# Mutating a Minibinder Against a DUF3888 Protein

The target is a DUF3888 domain-containing protein from Planococcaceae.

Target sequence: MRKIIFIFCMLLLPTDAHGILPKGTKENLLEDATKTNATERITRELLIEEAFLRSMSGEISNSIKDYYGEIWLYFLPRITKVTKNEAEDNFDVTVQVVTYQRAIMPPYGLETVTFRIPGYKVLNFQHKEIKEGDLPEDEFNLDVK

Starting binder: SRRELLKAFRKKAKELMKQLEELFKEFGDPDSKEKKEKYFIEIDKEIQEEFDEYVREKRLKNQ

Folding the sequences together gives this model.
């Protein structure tokens, strides 16, 4: 019924560095568990980011339209900052996107937008013109070297 | 590479928009400039969604 027991046992092993386990076996089990947990956390974070960004598509598009005065499209969305405002019980979320007017062709805009959540008020909008060579490729390239 | 992928999707978008222009030439333009522009925007949206999905799937697989 409970996979939680395995998690507790693994947590005890890393936090107690005194080596109760047999030599060699302990090191292999710890290394494998560490790699698995890191991968699962990264995958969960990527899925949460994707779900959030998809839920925000209207607000992102509207902020871009307000800036240009006409419809521009975007791709390569990402979250660059999340701040929790404890006193006001809300969040400030900064999203960055690359905008284009037609057929994913330059000129490109790099738009950095901060939303207050809940309510989705735009607190800040920053625009920078970028070229194809400046697309944020390396920040989102998951082919780790 | 992502740049090669971007070029492929850009080419696909241009080809679809060219086909749409040919259809308008043969069968007439929509009633207004805004309606005509909406057809091009829909092509861009579909291509952009496909591109973004492909990029995100690659990010997830590399975990």
């Amino acid at each position: 019924m409970r996979k939680i027991i395995f998690i507790f046992c693994m947590l005890l092993l890393p936090t107690d560095a005194h080596g109760i386990l047999p030599k060699g076996t302990k090191e292999n089990l710890l290394e494998d568990a560490t790699k698995t947990n890191a991968t699962e956390r990264i995958t969960r974070e990527l899925l949460i980011e994707e779900a959030f960004l998809r839920s925000m598509s209207g607000e992102i598009s509207n902020s871009i339209k307000d800036y240009y005065g006409e419809i521009w499209l975007y791709f390569l969305p990402r979250i660059t900052k999340v701040t929790k405002n404890e006193a006001e019980d809300n969040f400030d979320v900064t999203v960055q996107v690359v905008t284009y007017q037609r057929a994913i062709m330059p000129p490109y805009g790099l738009e950095t937008v901060t939303f207050r959540i809940p309510g989705y008020k735009v607190l800040n909008f920053q625009h920078k013109e970028i070229k194809e060579g400046d697309l944020p490729e390396d920040e989102f390239n998951l082919d780790v070297k | 590479s992502r740049r090669e992928l971007l070029k492929a999707f850009r080419k696909k978008a241009k080809e679809l928009m060219k086909q749409l222009e040919e259809l308008f030439k043969e069968f007439g333009d929509p009633d207004s400039k805004e309606k005509k522009e909406k057809y091009f925007i829909e092509i861009d949206k579909e291509i952009q969604e496909e591109f973004d999905e492909y990029v995100r799937e690659k990010r997830l697989k590399n975990q």

All structures and binding outcomes here are computed predictions, with no experimental measurements behind them.

## Round 1

With binder mutations alanine 13 to leucine and aspartate 44 to valine, predicted binding is worse than for the baseline, the best design so far. Ala13 rests against target Ala103. Asp44 packs against target Leu73, Tyr100 and Arg102, forms a salt bridge with Arg102 and hydrogen-bonds to the Ala103 backbone. The variant has no reliable pose. Valine cannot make those polar bonds and leucine may crowd Ala103, but their effects are not separated.

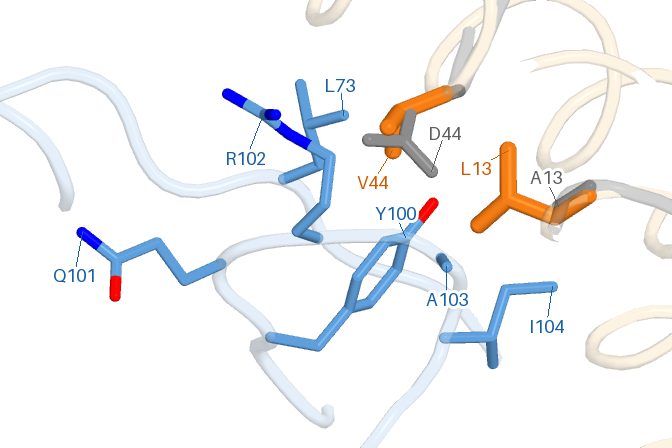
Alanine 13 to leucine and aspartate 44 to valine near target Tyr100, Arg102 and Ala103, with old side chains gray, new ones orange and target residues blue. In every panel, a dashed line is a polar contact in that particular model; the discussion ignores those that don't recur across predictions.

## Round 2

Swapped into the baseline, aspartate 44 to valine and arginine 59 to lysine impair predicted binding. Arg59, on the binder's second helix, lies against target Leu46, Phe140 and Leu142 and pairs with Glu49. Lysine keeps the charge but lacks the broad guanidinium group. Again no dependable pose emerges. Val44 is common to both rounds and therefore suspect, though never tested alone.

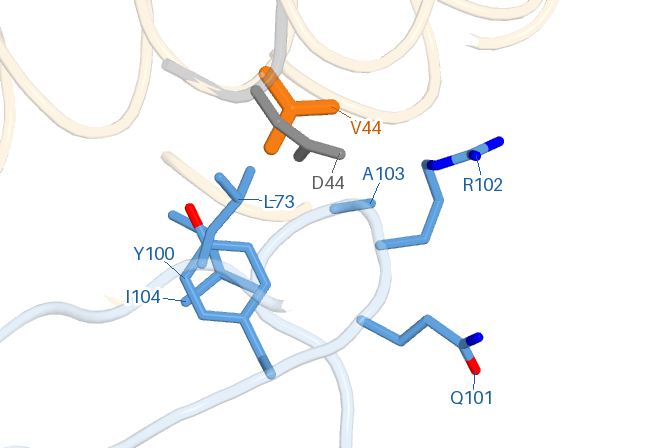
Aspartate 44 to valine near target Leu73, Tyr100 and Arg102.

## Round 3

Following arginine 3 to lysine, predicted affinity is maintained. Arg3, on the binder's first helix, forms a salt bridge with target Glu137, whereas lysine only grazes Glu132. The bridge appears dispensable here, and the baseline stays.

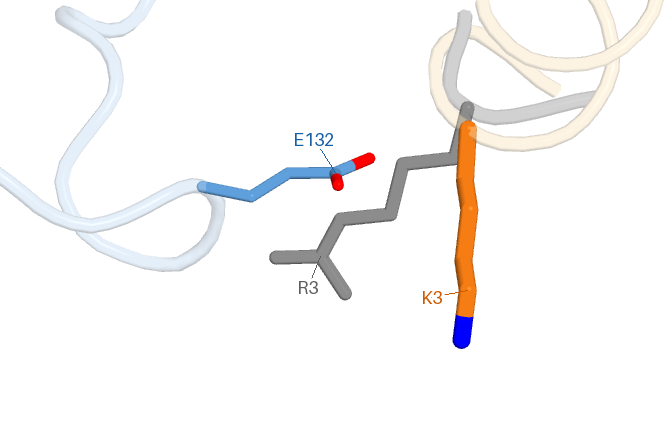
Arginine 3 to lysine near target Glu132.

## Round 4

With arginine 10 to lysine and arginine 59 to glutamate, the modelled interaction is disfavoured. Binder Arg10 hydrogen-bonds to target Tyr108 and the Ile104 backbone, leans on Met105 and pairs with Glu132. Lysine offers fewer hydrogen-bond donors, while binder Glu59 could repel target Glu49. Either might explain why the complex cannot be modelled confidently.

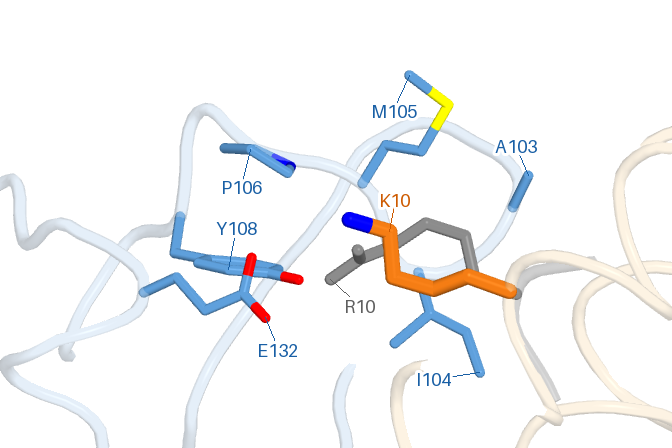
Arginine 10 to lysine near target Ile104, Tyr108 and Glu132.

## Round 5

Carrying arginine 10 to phenylalanine, the binder is predicted to bind worse than the baseline, and its placement becomes uncertain. A bulky, nonpolar ring may fit poorly among the target's Glu132, Tyr108 and Ile104 backbone, where it can replace none of arginine's polar bonds.

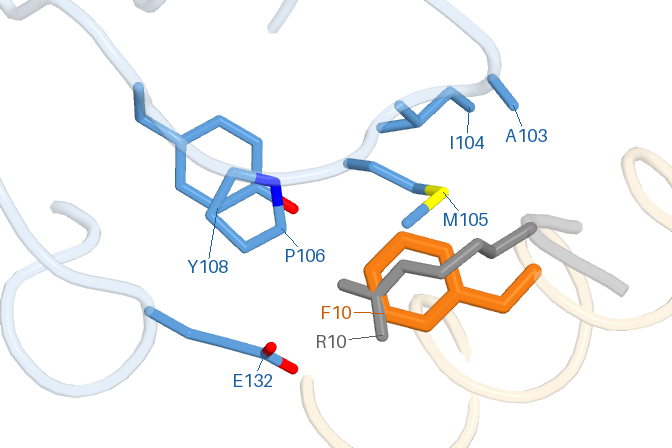
Arginine 10 to phenylalanine near target Met105, Tyr108 and Glu132.

## Round 6

Under lysine 45 to arginine and glutamine 63 to methionine, predicted binding is essentially unaffected. Binder position 45 stays positive, though its packing against target Leu73 fades. At the binder's C-terminus, methionine keeps glutamine's contacts with target Ile42 and Leu46 and adds Thr43. The changes may be minor or may offset each other, and neither is kept.

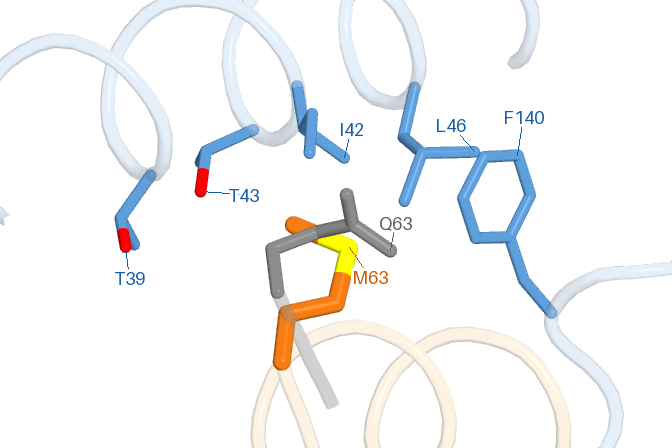
Glutamine 63 to methionine near target Ile42, Thr43 and Leu46.

## Round 7

Swapped into the baseline, arginine 2 to phenylalanine greatly boosts predicted binding. Arg2 hydrogen-bonds to the backbone of target Pro136 and rests on Glu137. Phenylalanine gives up that bond but packs against Leu76, Leu135 and Leu142 as well as Glu137. Covering this leucine cluster with an aromatic ring probably drives the gain.

The binder's other end also engages further: Val55 meets target Leu142, Leu60 meets Thr43, and Asn62 hydrogen-bonds to the Asn141 backbone. Phe2 enters the baseline.

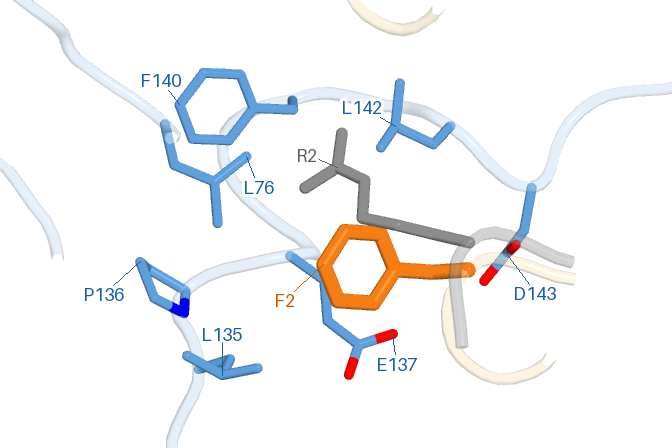
Arginine 2 to phenylalanine near target Leu76, Leu135, Glu137 and Leu142.

## Round 8

Following phenylalanine 40 to methionine and phenylalanine 51 to glutamine, predicted affinity decreases sharply, leaving no trustworthy pose. On the binder's second helix, Phe40 lies against target Arg102, and Phe51 against Phe75 and Leu76. Polar glutamine seems a poor match for that hydrophobic patch, but losing either ring could also loosen the binder's own fold.

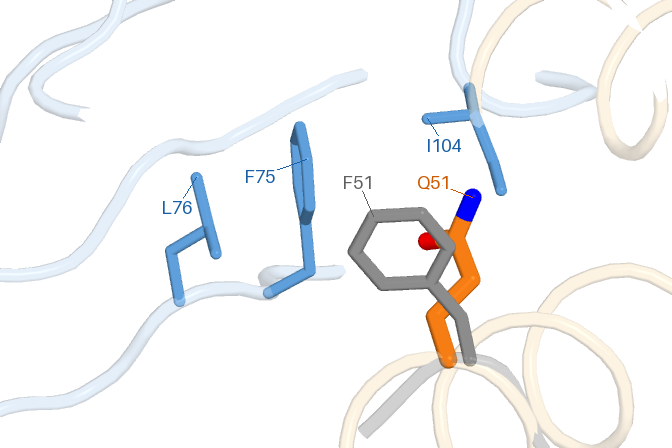
Phenylalanine 51 to glutamine near target Phe75, Leu76 and Ile104.

## Round 9

With phenylalanine 9 to histidine and methionine 17 to arginine, the modelled interaction is favoured. Both lie on the binder's first helix, where position 9 only brushes target Ile104 before and after. Met17 contacts target Arg102 and Ala103; Arg17 retains only Arg102, bringing like charges together.

Elsewhere, binder Gln48 gains packing and a hydrogen bond with target Tyr100, and Ile41 reaches Leu73. Binder Glu37 and Phe40 lose Arg102, and Leu6 loses Ile104. The mutated residues' own contacts do not explain the gain, which may reflect this rearrangement. Both mutations are carried forward.

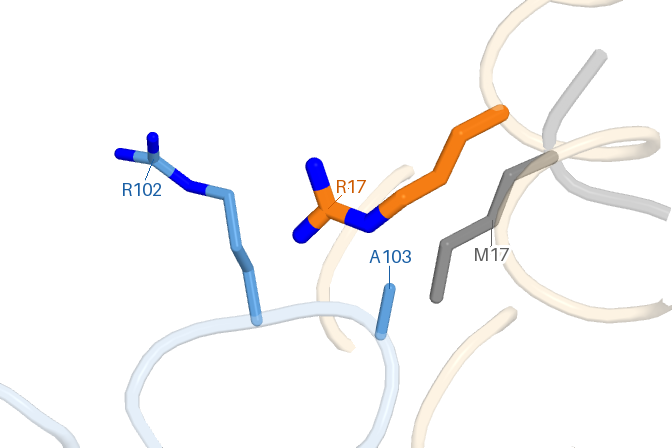
Methionine 17 to arginine near target Arg102 and Ala103.

## Round 10

Carrying arginine 3 to lysine, the binder is predicted to bind like the current baseline. This time lysine preserves the salt bridge to target Glu137 and the hydrogen bond to the Glu132 backbone, losing the one to Gly133. Either basic residue seems adequate by this acidic patch, and Arg3 remains.

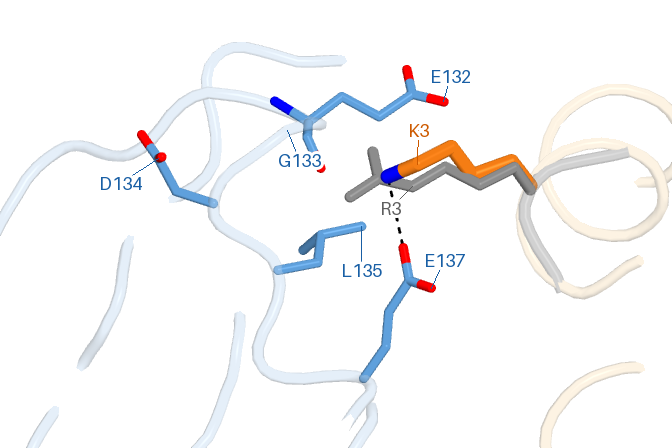
Arginine 3 to lysine near target Glu132, Gly133 and Glu137.

## Round 11

Under aspartate 31 to isoleucine, predicted binding is much worse. Neither residue makes steady contact with the target, and the small shifts elsewhere do not account for the result. Position 31 is in the loop between the binder's helices, where aspartate may support a turn that branched, hydrophobic isoleucine cannot.

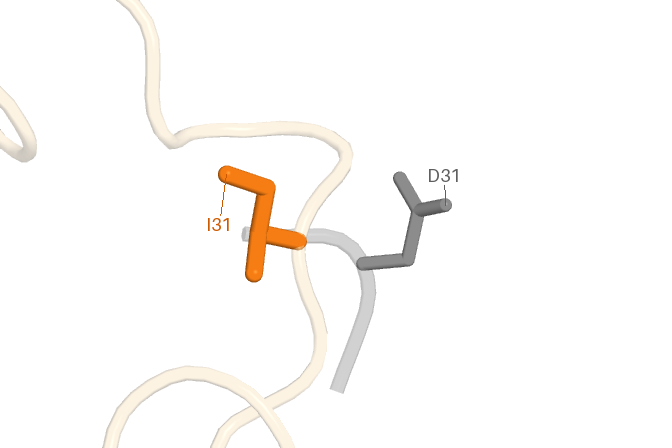
Aspartate 31 to isoleucine, with no target residue close enough to draw.

## Round 12

Swapped into the baseline, arginine 56 to phenylalanine does not appreciably alter predicted binding. Binder Arg56 forms a salt bridge with target Glu50 but sits near the like-charged Arg54. Phenylalanine removes both interactions and packs against Leu46, Leu47 and Glu50. Binder Gln48 also trades its hydrogen bond to target Tyr100 for more packing. Gains and losses plausibly cancel, and Arg56 stays.

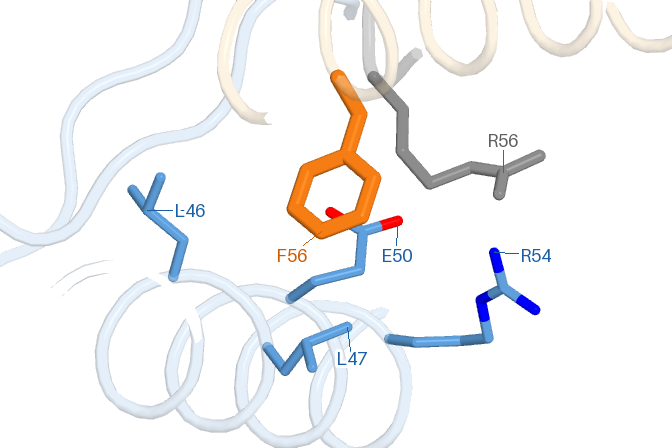
Arginine 56 to phenylalanine near target Leu46, Leu47, Glu50 and Arg54.

## Round 13

Following isoleucine 47 to leucine and arginine 59 to phenylalanine, predicted affinity decreases steeply, and no convincing pose is found. Binder Ile47 scarcely reaches target Ile104, whereas Arg59 packs against Leu46 and Phe140 and pairs with Glu49. Phenylalanine cannot supply that charge. Lysine, glutamate and phenylalanine at position 59 all accompany losses, suggesting a preference for arginine, although each comes with another mutation.

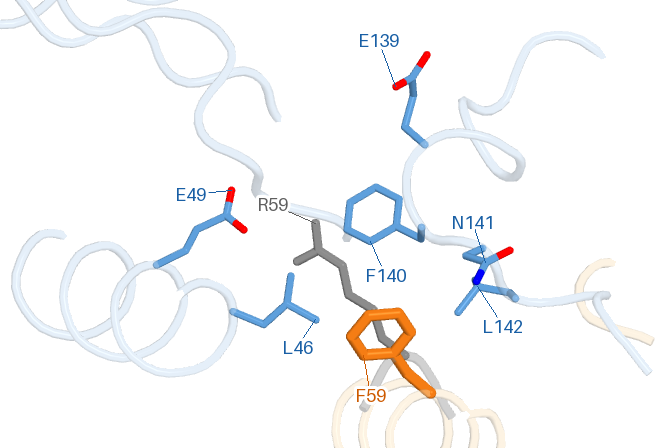
Arginine 59 to phenylalanine near target Leu46, Glu49 and Phe140.

## Round 14

With arginine 10 to glycine and lysine 14 to arginine, the modelled interaction is about unchanged. Glycine gives up Arg10's bonds to target Ile104, Tyr108 and Glu132. Arg14 rests on target Met105 as lysine does, and binder Ile47 now packs against Ile104.

Arg10's polar network is thus not essential in this setting. The loss in round 5 may owe more to the ring's bulk, though Arg14 or the improved baseline could be compensating here. Neither mutation is retained.

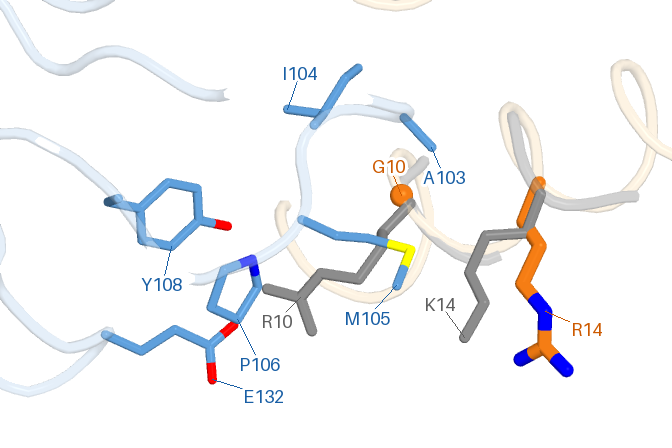
Arginine 10 to glycine and lysine 14 to arginine near target Ile104, Met105, Tyr108 and Glu132.

## Round 15

Carrying lysine 45 to glutamate, the binder is predicted to bind far worse than the baseline and has no well-defined pose. Lysine's faint contact with target Leu73 cannot explain this. Since arginine is tolerated in round 6, charge may matter: glutamate could repel the binder's own Glu42 and Glu49, each about a helical turn away.

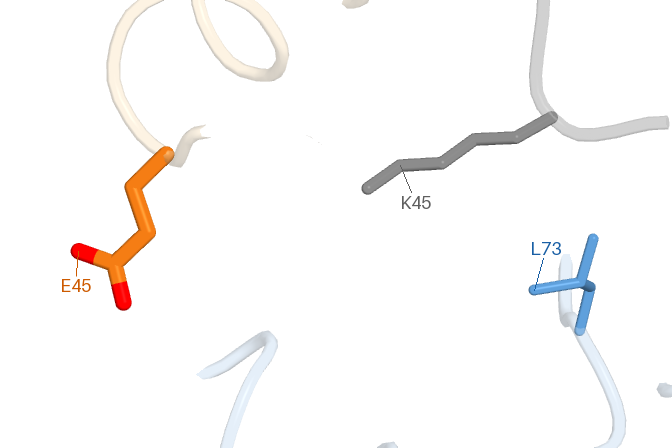
Lysine 45 to glutamate near target Leu73.

## Round 16

Under lysine 58 to leucine, predicted binding is better. Lys58, late in the binder's second helix, packs against target Leu142, while leucine only skims Asn141 and Leu142. Binder Asn62 gains packing against target Asn141, but Val55 loses Leu76 and Arg56 no longer packs against Glu50. These contacts offer no clear explanation; leucine may help seat the end of the helix. Leu58 is kept.

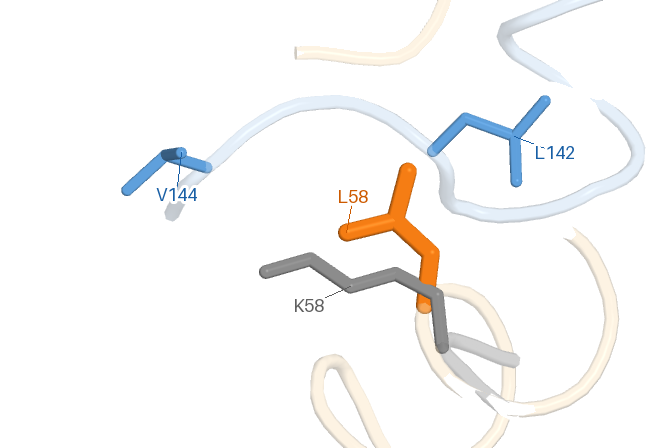
Lysine 58 to leucine near target Leu142 and Val144.

## The resulting design

The best design combines Phe2, His9, Arg17 and Leu58. It has a confidently modelled interface and is predicted to bind far better than the starting binder.

Final binder: SFRELLKAHRKKAKELRKQLEELFKEFGDPDSKEKKEKYFIEIDKEIQEEFDEYVRELRLKNQ

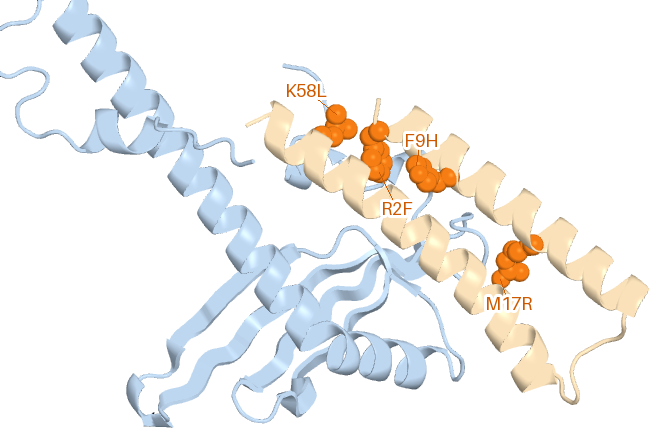
The final complex, with the target pale blue, the binder pale orange and side chains that differ from the start as orange spheres.

## What the predictions favor

The clearest preference is for an aromatic residue at binder position 2, against target Leu76, Leu135 and Leu142. Along the second helix, the predictions favor keeping Asp44 beside target Arg102 and Ala103, Phe51 against Phe75, and Arg59 between Leu46, Phe140 and Glu49, though this evidence comes from paired mutations. Binder Gln48 and Asn62 supply hydrogen bonds to target Tyr74 and Tyr100 and to the backbone around Asn141, but neither is varied. Leucine is preferred to lysine at position 58, and His9 with Arg17 helps as a pair.

Other binder positions are more permissive. Position 3 accepts either lysine or arginine, and position 56 either arginine or phenylalanine. Arg10 suits target Tyr108 and Glu132, yet glycine is tolerated alongside Arg14.

The predictions argue against phenylalanine at binder position 10, glutamate at 45 and isoleucine at 31. The last two show that a residue with little or no target contact can still strongly affect predicted binding.